Antibody Fv designs against a dinitrogenase iron-molybdenum cofactor biosynthesis protein

The target was the dinitrogenase iron-molybdenum cofactor biosynthesis protein from Thermoprotei: MKVAIPVTNGMVDGPGEGLKVRIYEVDKEVKLLEEYDNPALTAMAARGIYMLRSALDKGVTAFIVAEIGPPGVRFLEGKAKIYLAEGKVEGVLNKLIKGELKETHEPTHGEHHSHGHH

The starting Fv, with each chain numbered sequentially, was: VH: EVQLVESGGGLVQPGRSLRLSCTASGFTFSTSYMSWVRQAPGKGLEWVAEIYKFRNKLHTEYAESVKGRFTISRDDSKSIVYLQMNSLRTEDTALYYCTRDVLLKTGGGFSYSITMDVWGKGTTVTVSS VL: DIQMTQSPSSVSASVGDRVTITCRASQSISKSLNWYQQKPGKAPKLLIYAADNLASGVPSRFSGSGSGTDFTLTISSLQPEDFASYFCQQRFDPAITFGGGTKVEME

Computed backbone of the complex, before any changes:
């Protein structure tokens, strides 16, 4: 499956905060397909949605993120799986292969989060 | 110049405690990933523990062989990494290195990899009756 | 934990020889494999990162290859300064592990 991860300094980050977006092909092994500048960082509003859309347009079916707000969860409903994880990208991908990441259907924070979308 | 200097090693009896220090200089310590790696006499390398900060959260990882006995910590104001070693065993006898992790860009890729690029000279811990 | 099996444990070689060292992971680690050189009485030094990337200042006679579970370090033409021990390291799992090491010594 194709998985998108927002990444800062080799760490899993939030969709609106990650410096880069990495696209991986994941099955029994992990292959990095692409890394690009996170479009969320130049967005005026709905920052995380720009990251999520950019990866969906590349055929991604799953996301691994350190956090996600209600707009992101709503945006991805019926379009992609969401996994919550923190830490080094390689370690998190190893957990995904082992089936140790939990899929989420709930945001990590409310709509009045201190992130700059409010 | 980047330097790591370990101290606090010595001879101790099994069941006792010892605290190692690693003093860092020449780089931005507060954002750095730091590890302890040990090497028993005539043996290979064994990673012990790692500490780093990300998004105001402190992350630590431990080798299974030391979990519950060793604690890694840091003092960013002094640029020091500590390893508190409790309930020491004879198999903990080794030269203990302090290391810095760094992100290195892959040559033909568009990604980064984490490696141990700077090592100290080590401090010797001997656990013996 | 991911076990790293390194072979051979030692090799006797002469200056100019081609030396090959292998490392096998107990599960796929993609390309999250580093190689270190350690000379007697010294700290380890990074040689290769991410399976096949040469670290800064490392001579081009060193090369790495592999992905998944099987990895190779090659010294194309051994030099006197290359007599040392070599260690692989995986960083795919949060619990970092090293191979057992390979000692390259003068024949």
């Amino acid at each position: 499956m194709k998985v998108a991860i927002p990444v800062t300094n080799g760490m899993v980050d939030g969709p609106g905060e990650g410096l880069k977006v990495r696209i991986y092909e994941v099955d029994k092994e992990v292959k990095l397909l692409e890394e690009y500048d996170n479009p969320a960082l130049t967005a005026m509003a709905a920052r995380g949605i720009y990251m999520l859309r950019s990866a969906l347009d590349k055929g991604v079916t799953a996301f691994i993120v350190a956090e996600i707000g209600p707009p992101g969860v709503r945006f991805l409903e019926g379009k992609a799986k969401i996994y919550l994880a923190e830490g080094k990208v390689e370690g998190v991908l190893n957990k995904l292969i082992k089936g140790e990441l939990k899929e989420t259907h709930e945001p990590t924070h409310g709509e009045h989060h201190s992130h700059g979308h409010h | 110049e980047v330097q790591l200097v370990e101290s606090g090693g010595g001879l101790v009896q099994p069941g006792r405690s010892l605290r190692l220090s690693c003093t860092a200089s020449g780089f931005t310590f507060s954002t750095s990933y730091m590890s302890w790696v040990r090497q028993a006499p005539g043996k290979g390398l064994e990673w012990v523990a790692e500490i780093y900060k990300f998004r105001n959260k402190l992350h630590t990882e431990y080798a299974e062989s030391v979990k519950g006995r060793f604690t890694i910590s840091r003092d960013d104001s002094k640029s020091i990494v500590y390893l508190q070693m409790n309930s020491l065993r004879t198999e903990d006898t080794a030269l203990y290195y302090c290391t810095r992790d760094v992100l290195l860009k892959t040559g033909g890729g568009f990604s980064y990899s984490i490696t141990m690029d700077v090592w100290g000279k080590g401090t010797t811990v001997t656990v013996s009756s | 934990d991911i076990q790293m099996t390194q072979s051979p444990s030692s090799v006797s070689a002469s200056v100019g020889d081609r030396v090959t060292i292998t490392c096998r992971a107990s599960q796929s680690i993609s390309k999250s494999l580093n190689w270190y050189q350690q000379k007697p009485g010294k700290a380890p030094k990074l040689l290769i990162y991410a399976a096949d990337n040469l670290a800064s200042g490392v001579p081009s006679r060193f090369s790495g290859s592999g992905s998944g579970t099987d990895f190779t370090l090659t010294i194309s033409s051994l030099q006197p300064e290359d007599f040392a021990s070599y260690f692989c390291q995986q960083r795919f799992d949060p619990a970092i592990t090293f191979g057992g090491g390979t000692k390259v010594e003068m024949e």

All structures and effects on binding described here were computed, not measured.

The first design carried heavy I114F in CDR-H3, where isoleucine had rested against target Lys88. Predicted affinity increased greatly, and this became the working design. Phe114 kept the lysine contact, and light Phe92 gained one with target Glu90. The ring probably covered the lysine's hydrocarbon stem better than isoleucine had.

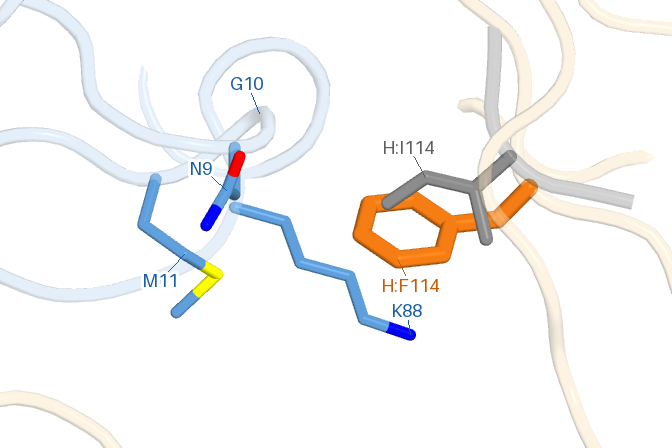
Heavy I114F, with the old side chain in gray, the new one in orange, and target Asn9, Gly10, Met11 and Lys88 in blue. Dashes in these pictures mark polar contacts in a single prediction; the text goes by what most predictions agree on, which may be fewer bonds.

Heavy R55N replaced a CDR-H2 arginine that formed a salt bridge with target Asp13 and a hydrogen bond to the backbone of target Glu17. Computed binding went down, so arginine stayed. Asn55 made only a hydrogen bond to Asp13, suggesting that this acidic loop favored arginine's charge and reach.

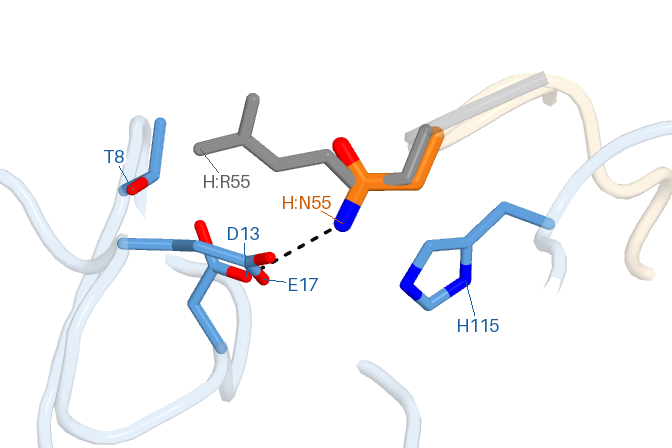
Heavy R55N with target Thr8, Asp13, Glu17 and His115.

In CDR-H3, heavy Y112W enlarged an aromatic residue that lay against target Glu35. Predicted binding was essentially unchanged, and the change was not kept. Trp112 only grazed target Arg22, Glu35 and Glu90, so the larger ring apparently found little to grip among these charged side chains.

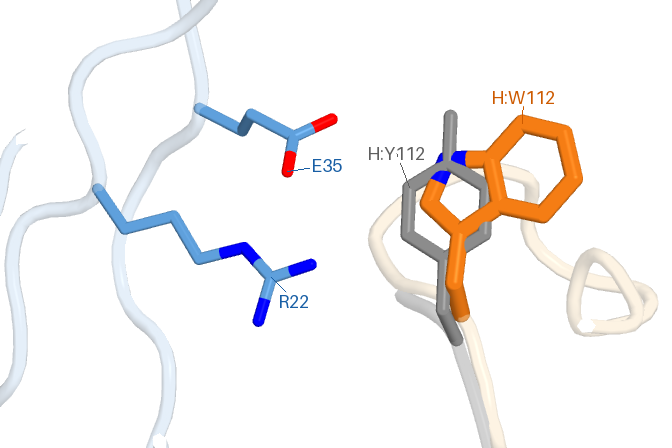
Heavy Y112W with target Arg22 and Glu35.

Heavy D101S removed a CDR-H3 carboxylate in marginal contact with target Lys88. The modelled interface deteriorated, and aspartate was retained. Ser101 had no stable contact with the target. Opposite charges attract even without close packing, so the aspartate may have contributed more than its faint contact implied.

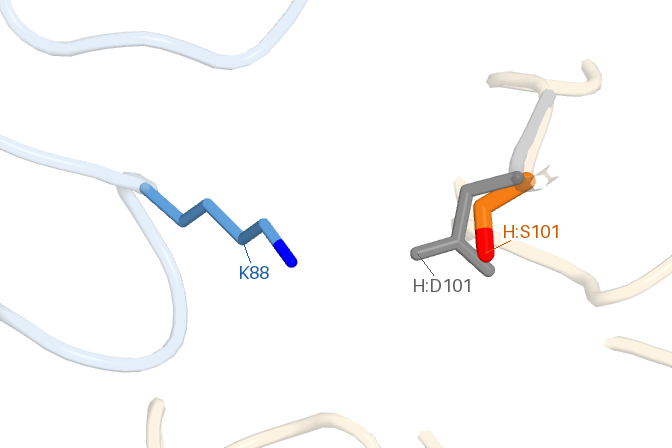
Heavy D101S with target Lys88.

Heavy L103P put proline in place of a CDR-H3 leucine that leaned on target Asn9. By the model, this design was less likely to bind, and it was set aside. Pro103 still met Asn9. Elsewhere, heavy Asp101 gained a salt bridge with target Lys88 and heavy Ser111 reached target Arg22, while light Phe92 lost target Glu90. Proline's restricted backbone may have shifted the loop unfavorably.

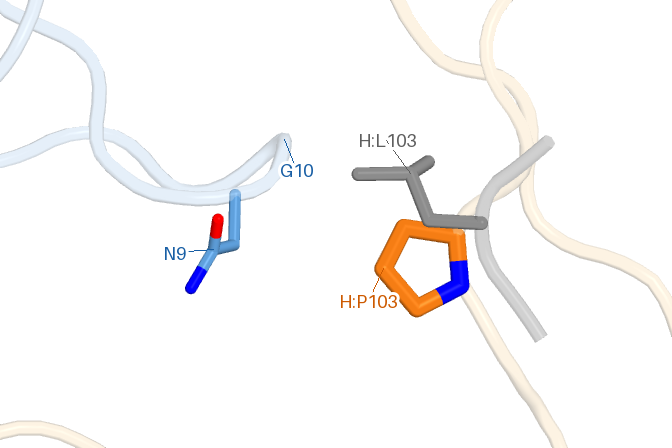
Heavy L103P with target Asn9 and Gly10.

Further along that loop, heavy S111F replaced a serine that only brushed target Leu32. Computed binding held about level, and serine remained. Phe111 engaged Leu32 no more closely, so its added hydrophobic surface probably went unused.

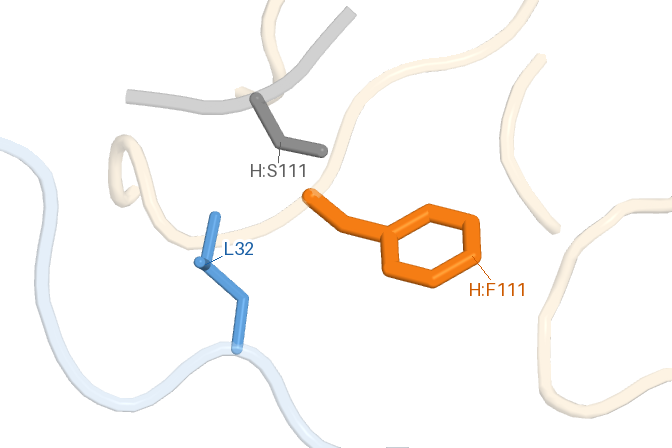
Heavy S111F with target Leu32.

In CDR-H1, heavy Y33W altered a tyrosine that sat against target Met11 and Lys88. Predicted affinity decreased, and the working design kept tyrosine. Trp33 touched the same residues, so the contacts did not explain the loss, though the bulkier ring may have fitted less comfortably.

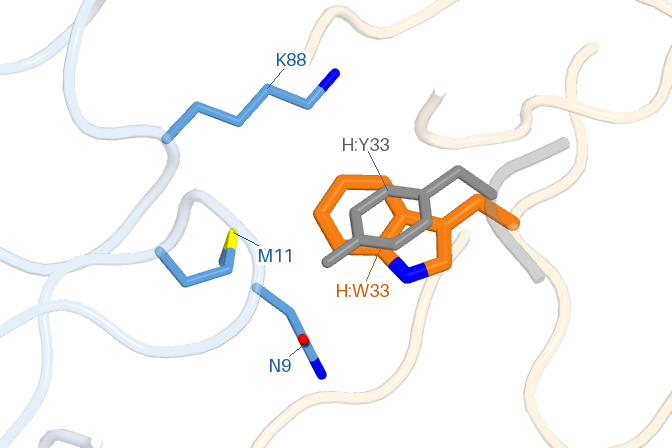
Heavy Y33W with target Asn9, Met11 and Lys88.

Light S28N lengthened a CDR-L1 side chain in contact with target Glu29. Predicted binding was reduced, and the change was dropped. Asn28 found no lasting partner on the target, and light Phe92 lost target Glu90, although heavy Asp101 gained a salt bridge with target Lys88. The smaller serine seemed to fit this spot better.

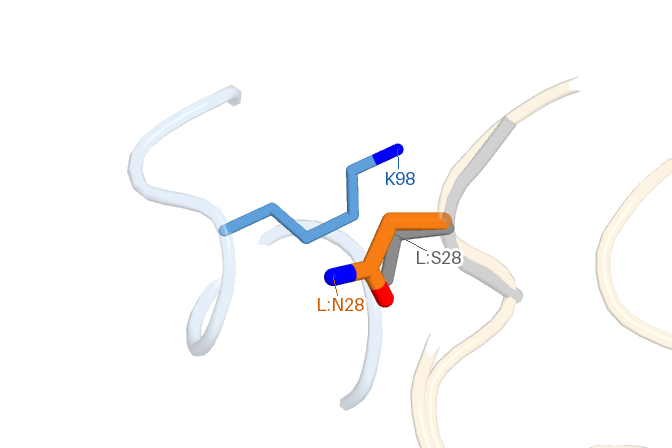
Light S28N with target Lys98, the old binder superimposed on the new pose.

Heavy L103R returned to the leucine beside target Asn9, this time with a long, positive side chain. Computed binding went down sharply, and leucine stayed. Arg103 still touched Asn9, and as with proline, heavy Asp101 paired with target Lys88 while light Phe92 lost target Glu90. These shifts did not account for the size of the drop. Both results suggested a need for a nonpolar side chain on an unconstrained backbone.

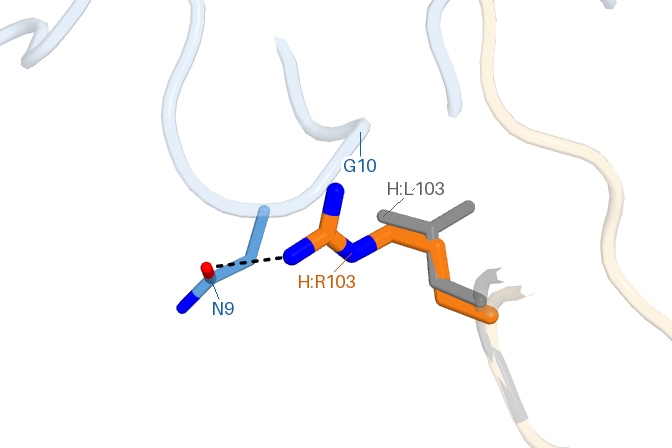
Heavy L103R with target Asn9 and Gly10.

In CDR-L3, light P94D replaced a proline lying against target Gly91. The modelled interface improved, and the change joined heavy I114F in the working design. Asp94 formed a salt bridge with Lys95 on the target helix, which probably outweighed the loss of packing between heavy Tyr33 and target Lys88.

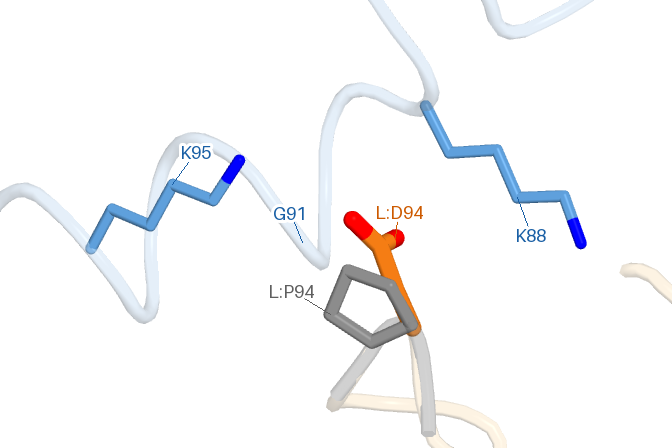
Light P94D with target Lys88, Gly91 and Lys95.

Heavy Y52F took the hydroxyl off a CDR-H2 tyrosine that contacted target Met11. Predicted affinity stayed about the same, and tyrosine was kept. Phe52 lay against both Met11 and target Lys88, suggesting that the hydroxyl mattered little.

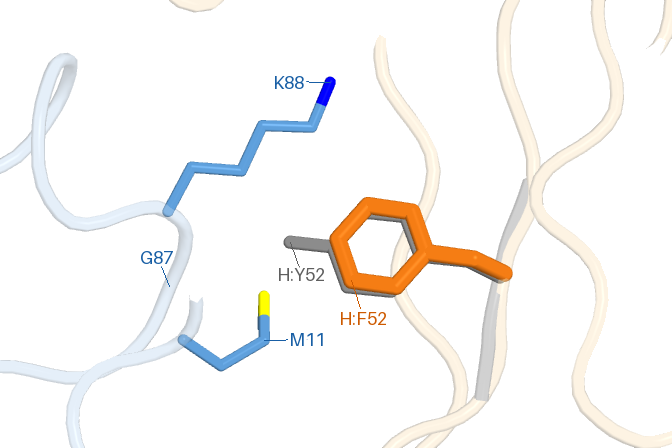
Heavy Y52F with target Met11, Gly87 and Lys88.

Nearby, heavy F54L removed a ring that spanned target Thr8, Met11 and Asp13. The model rated this design far less likely to bind, and it was not carried forward. Leu54 held Thr8 and Met11 but not Asp13. Heavy Thr31, Tyr33 and Arg55 gained contacts, while heavy Leu103, light Ser28 and light Phe92 lost their packing with target Asn9, Glu29 and Val30, respectively. Effects across both chains suggested that the flat ring helped seat the whole Fv.

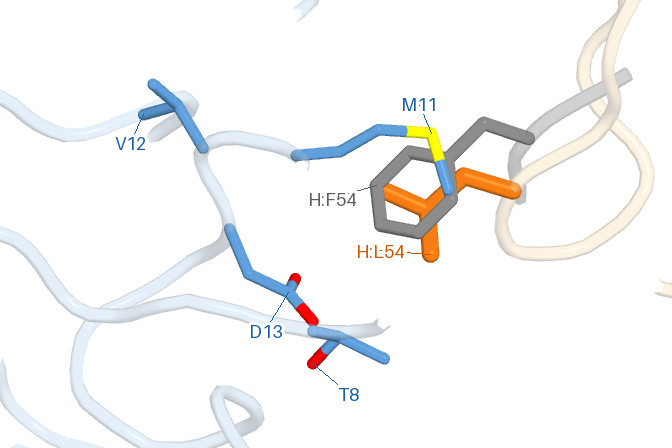
Heavy F54L with target Thr8, Met11, Val12 and Asp13.

Heavy Y52M exchanged the tyrosine on target Met11 for a flexible, nonaromatic side chain. There was no appreciable change in predicted binding, so tyrosine again remained. Met52 touched target Met11 and Lys88, and heavy His59 also reached Met11. As with phenylalanine, hydrophobic bulk appeared to be enough here.

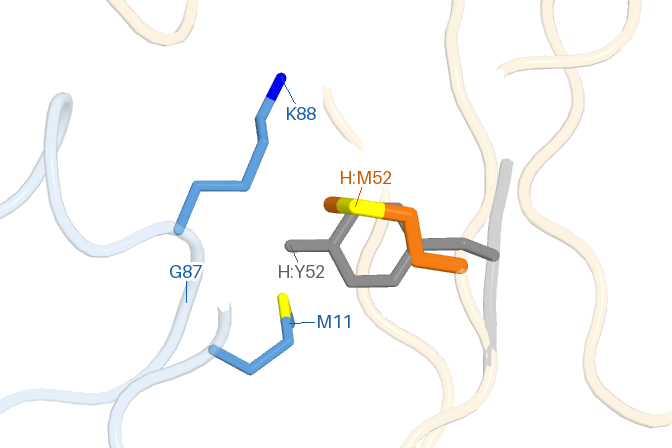
Heavy Y52M with target Met11, Gly87 and Lys88.

Heavy Y112E placed an acid where the working design's tyrosine now only skimmed target Arg22, Glu35 and Glu90. Computed binding went up, and the change was adopted. Glu112 formed a salt bridge with Arg22. In addition, heavy Lys57 settled against target Glu86, and light Ser32 hydrogen-bonded to target Glu90. Since tryptophan had made no difference, charge pairing seemed more useful here than ring size.

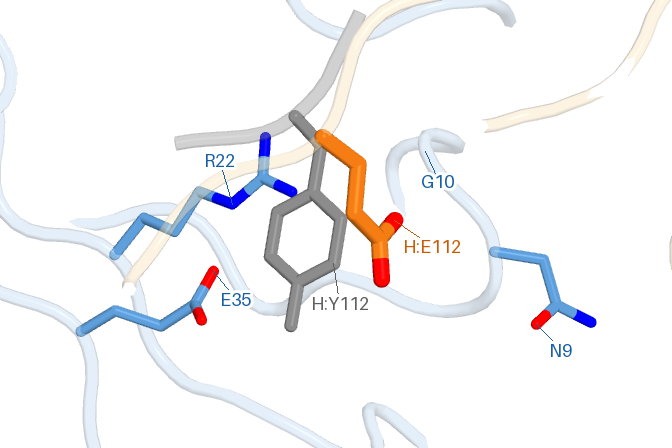
Heavy Y112E with target Asn9, Gly10, Arg22 and Glu35.

Light R91V substituted a small, neutral residue for a CDR-L3 arginine that stood close to target Lys88. Predicted affinity increased, and this change also entered the working design. Val91 made only glancing contact with target Glu90, so relief of repulsion between positive charges was the likely reason. Heavy Gly109 also gained a backbone hydrogen bond to target Glu35 and heavy Phe110 met target Leu33, while light Phe92 lost target Ile97.

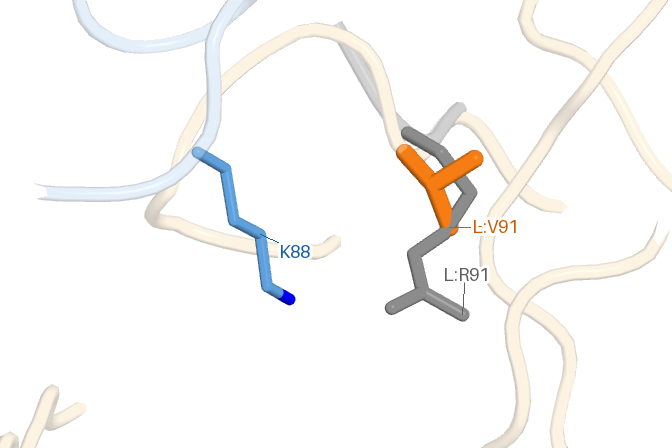
Light R91V with target Lys88.

The best design overall combined heavy I114F and Y112E with light R91V and P94D. Its predicted binding was greatly improved over the start, and its interface was modelled with confidence.

Its sequence was: VH: EVQLVESGGGLVQPGRSLRLSCTASGFTFSTSYMSWVRQAPGKGLEWVAEIYKFRNKLHTEYAESVKGRFTISRDDSKSIVYLQMNSLRTEDTALYYCTRDVLLKTGGGFSESFTMDVWGKGTTVTVSS VL: DIQMTQSPSSVSASVGDRVTITCRASQSISKSLNWYQQKPGKAPKLLIYAADNLASGVPSRFSGSGSGTDFTLTISSLQPEDFASYFCQQVFDDAITFGGGTKVEME

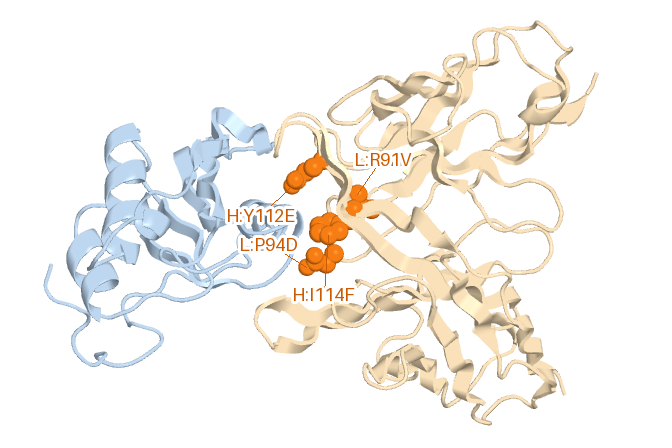
The whole final complex, with the target in pale blue, the binder in pale orange and the side chains that differ from the start as orange spheres.

The predictions favored a binder that surrounded target Lys88 with rings and acids: heavy Tyr33 and Phe114 for packing, heavy Glu50 for a salt bridge and heavy Asp101 nearby, with neutral valine at light 91. On the target loop from Thr8 to Glu17, they favored phenylalanine at heavy 54, arginine at heavy 55 and leucine at heavy 103. Acids at heavy 112 and light 94 were preferred, probably as partners for target Arg22 and Lys95, although the Lys95 bridge was not among the final model's contacts. Light Gln27, Phe92 and Asp93 held the target helix around Asn94, heavy Lys57 paired with target Glu86, and heavy Phe110 covered the target strand from Leu32 to Glu34, but like heavy Glu50, these were never varied.

Heavy 52 accepted tyrosine, phenylalanine or methionine, and extra aromatic bulk at heavy 111 or 112 brought no predicted gain. By the model, the things to avoid were positive charge beside target Lys88, leucine at heavy 54, arginine or proline at heavy 103, loss of charge at heavy 55 or 101, and larger side chains at heavy 33 or light 28.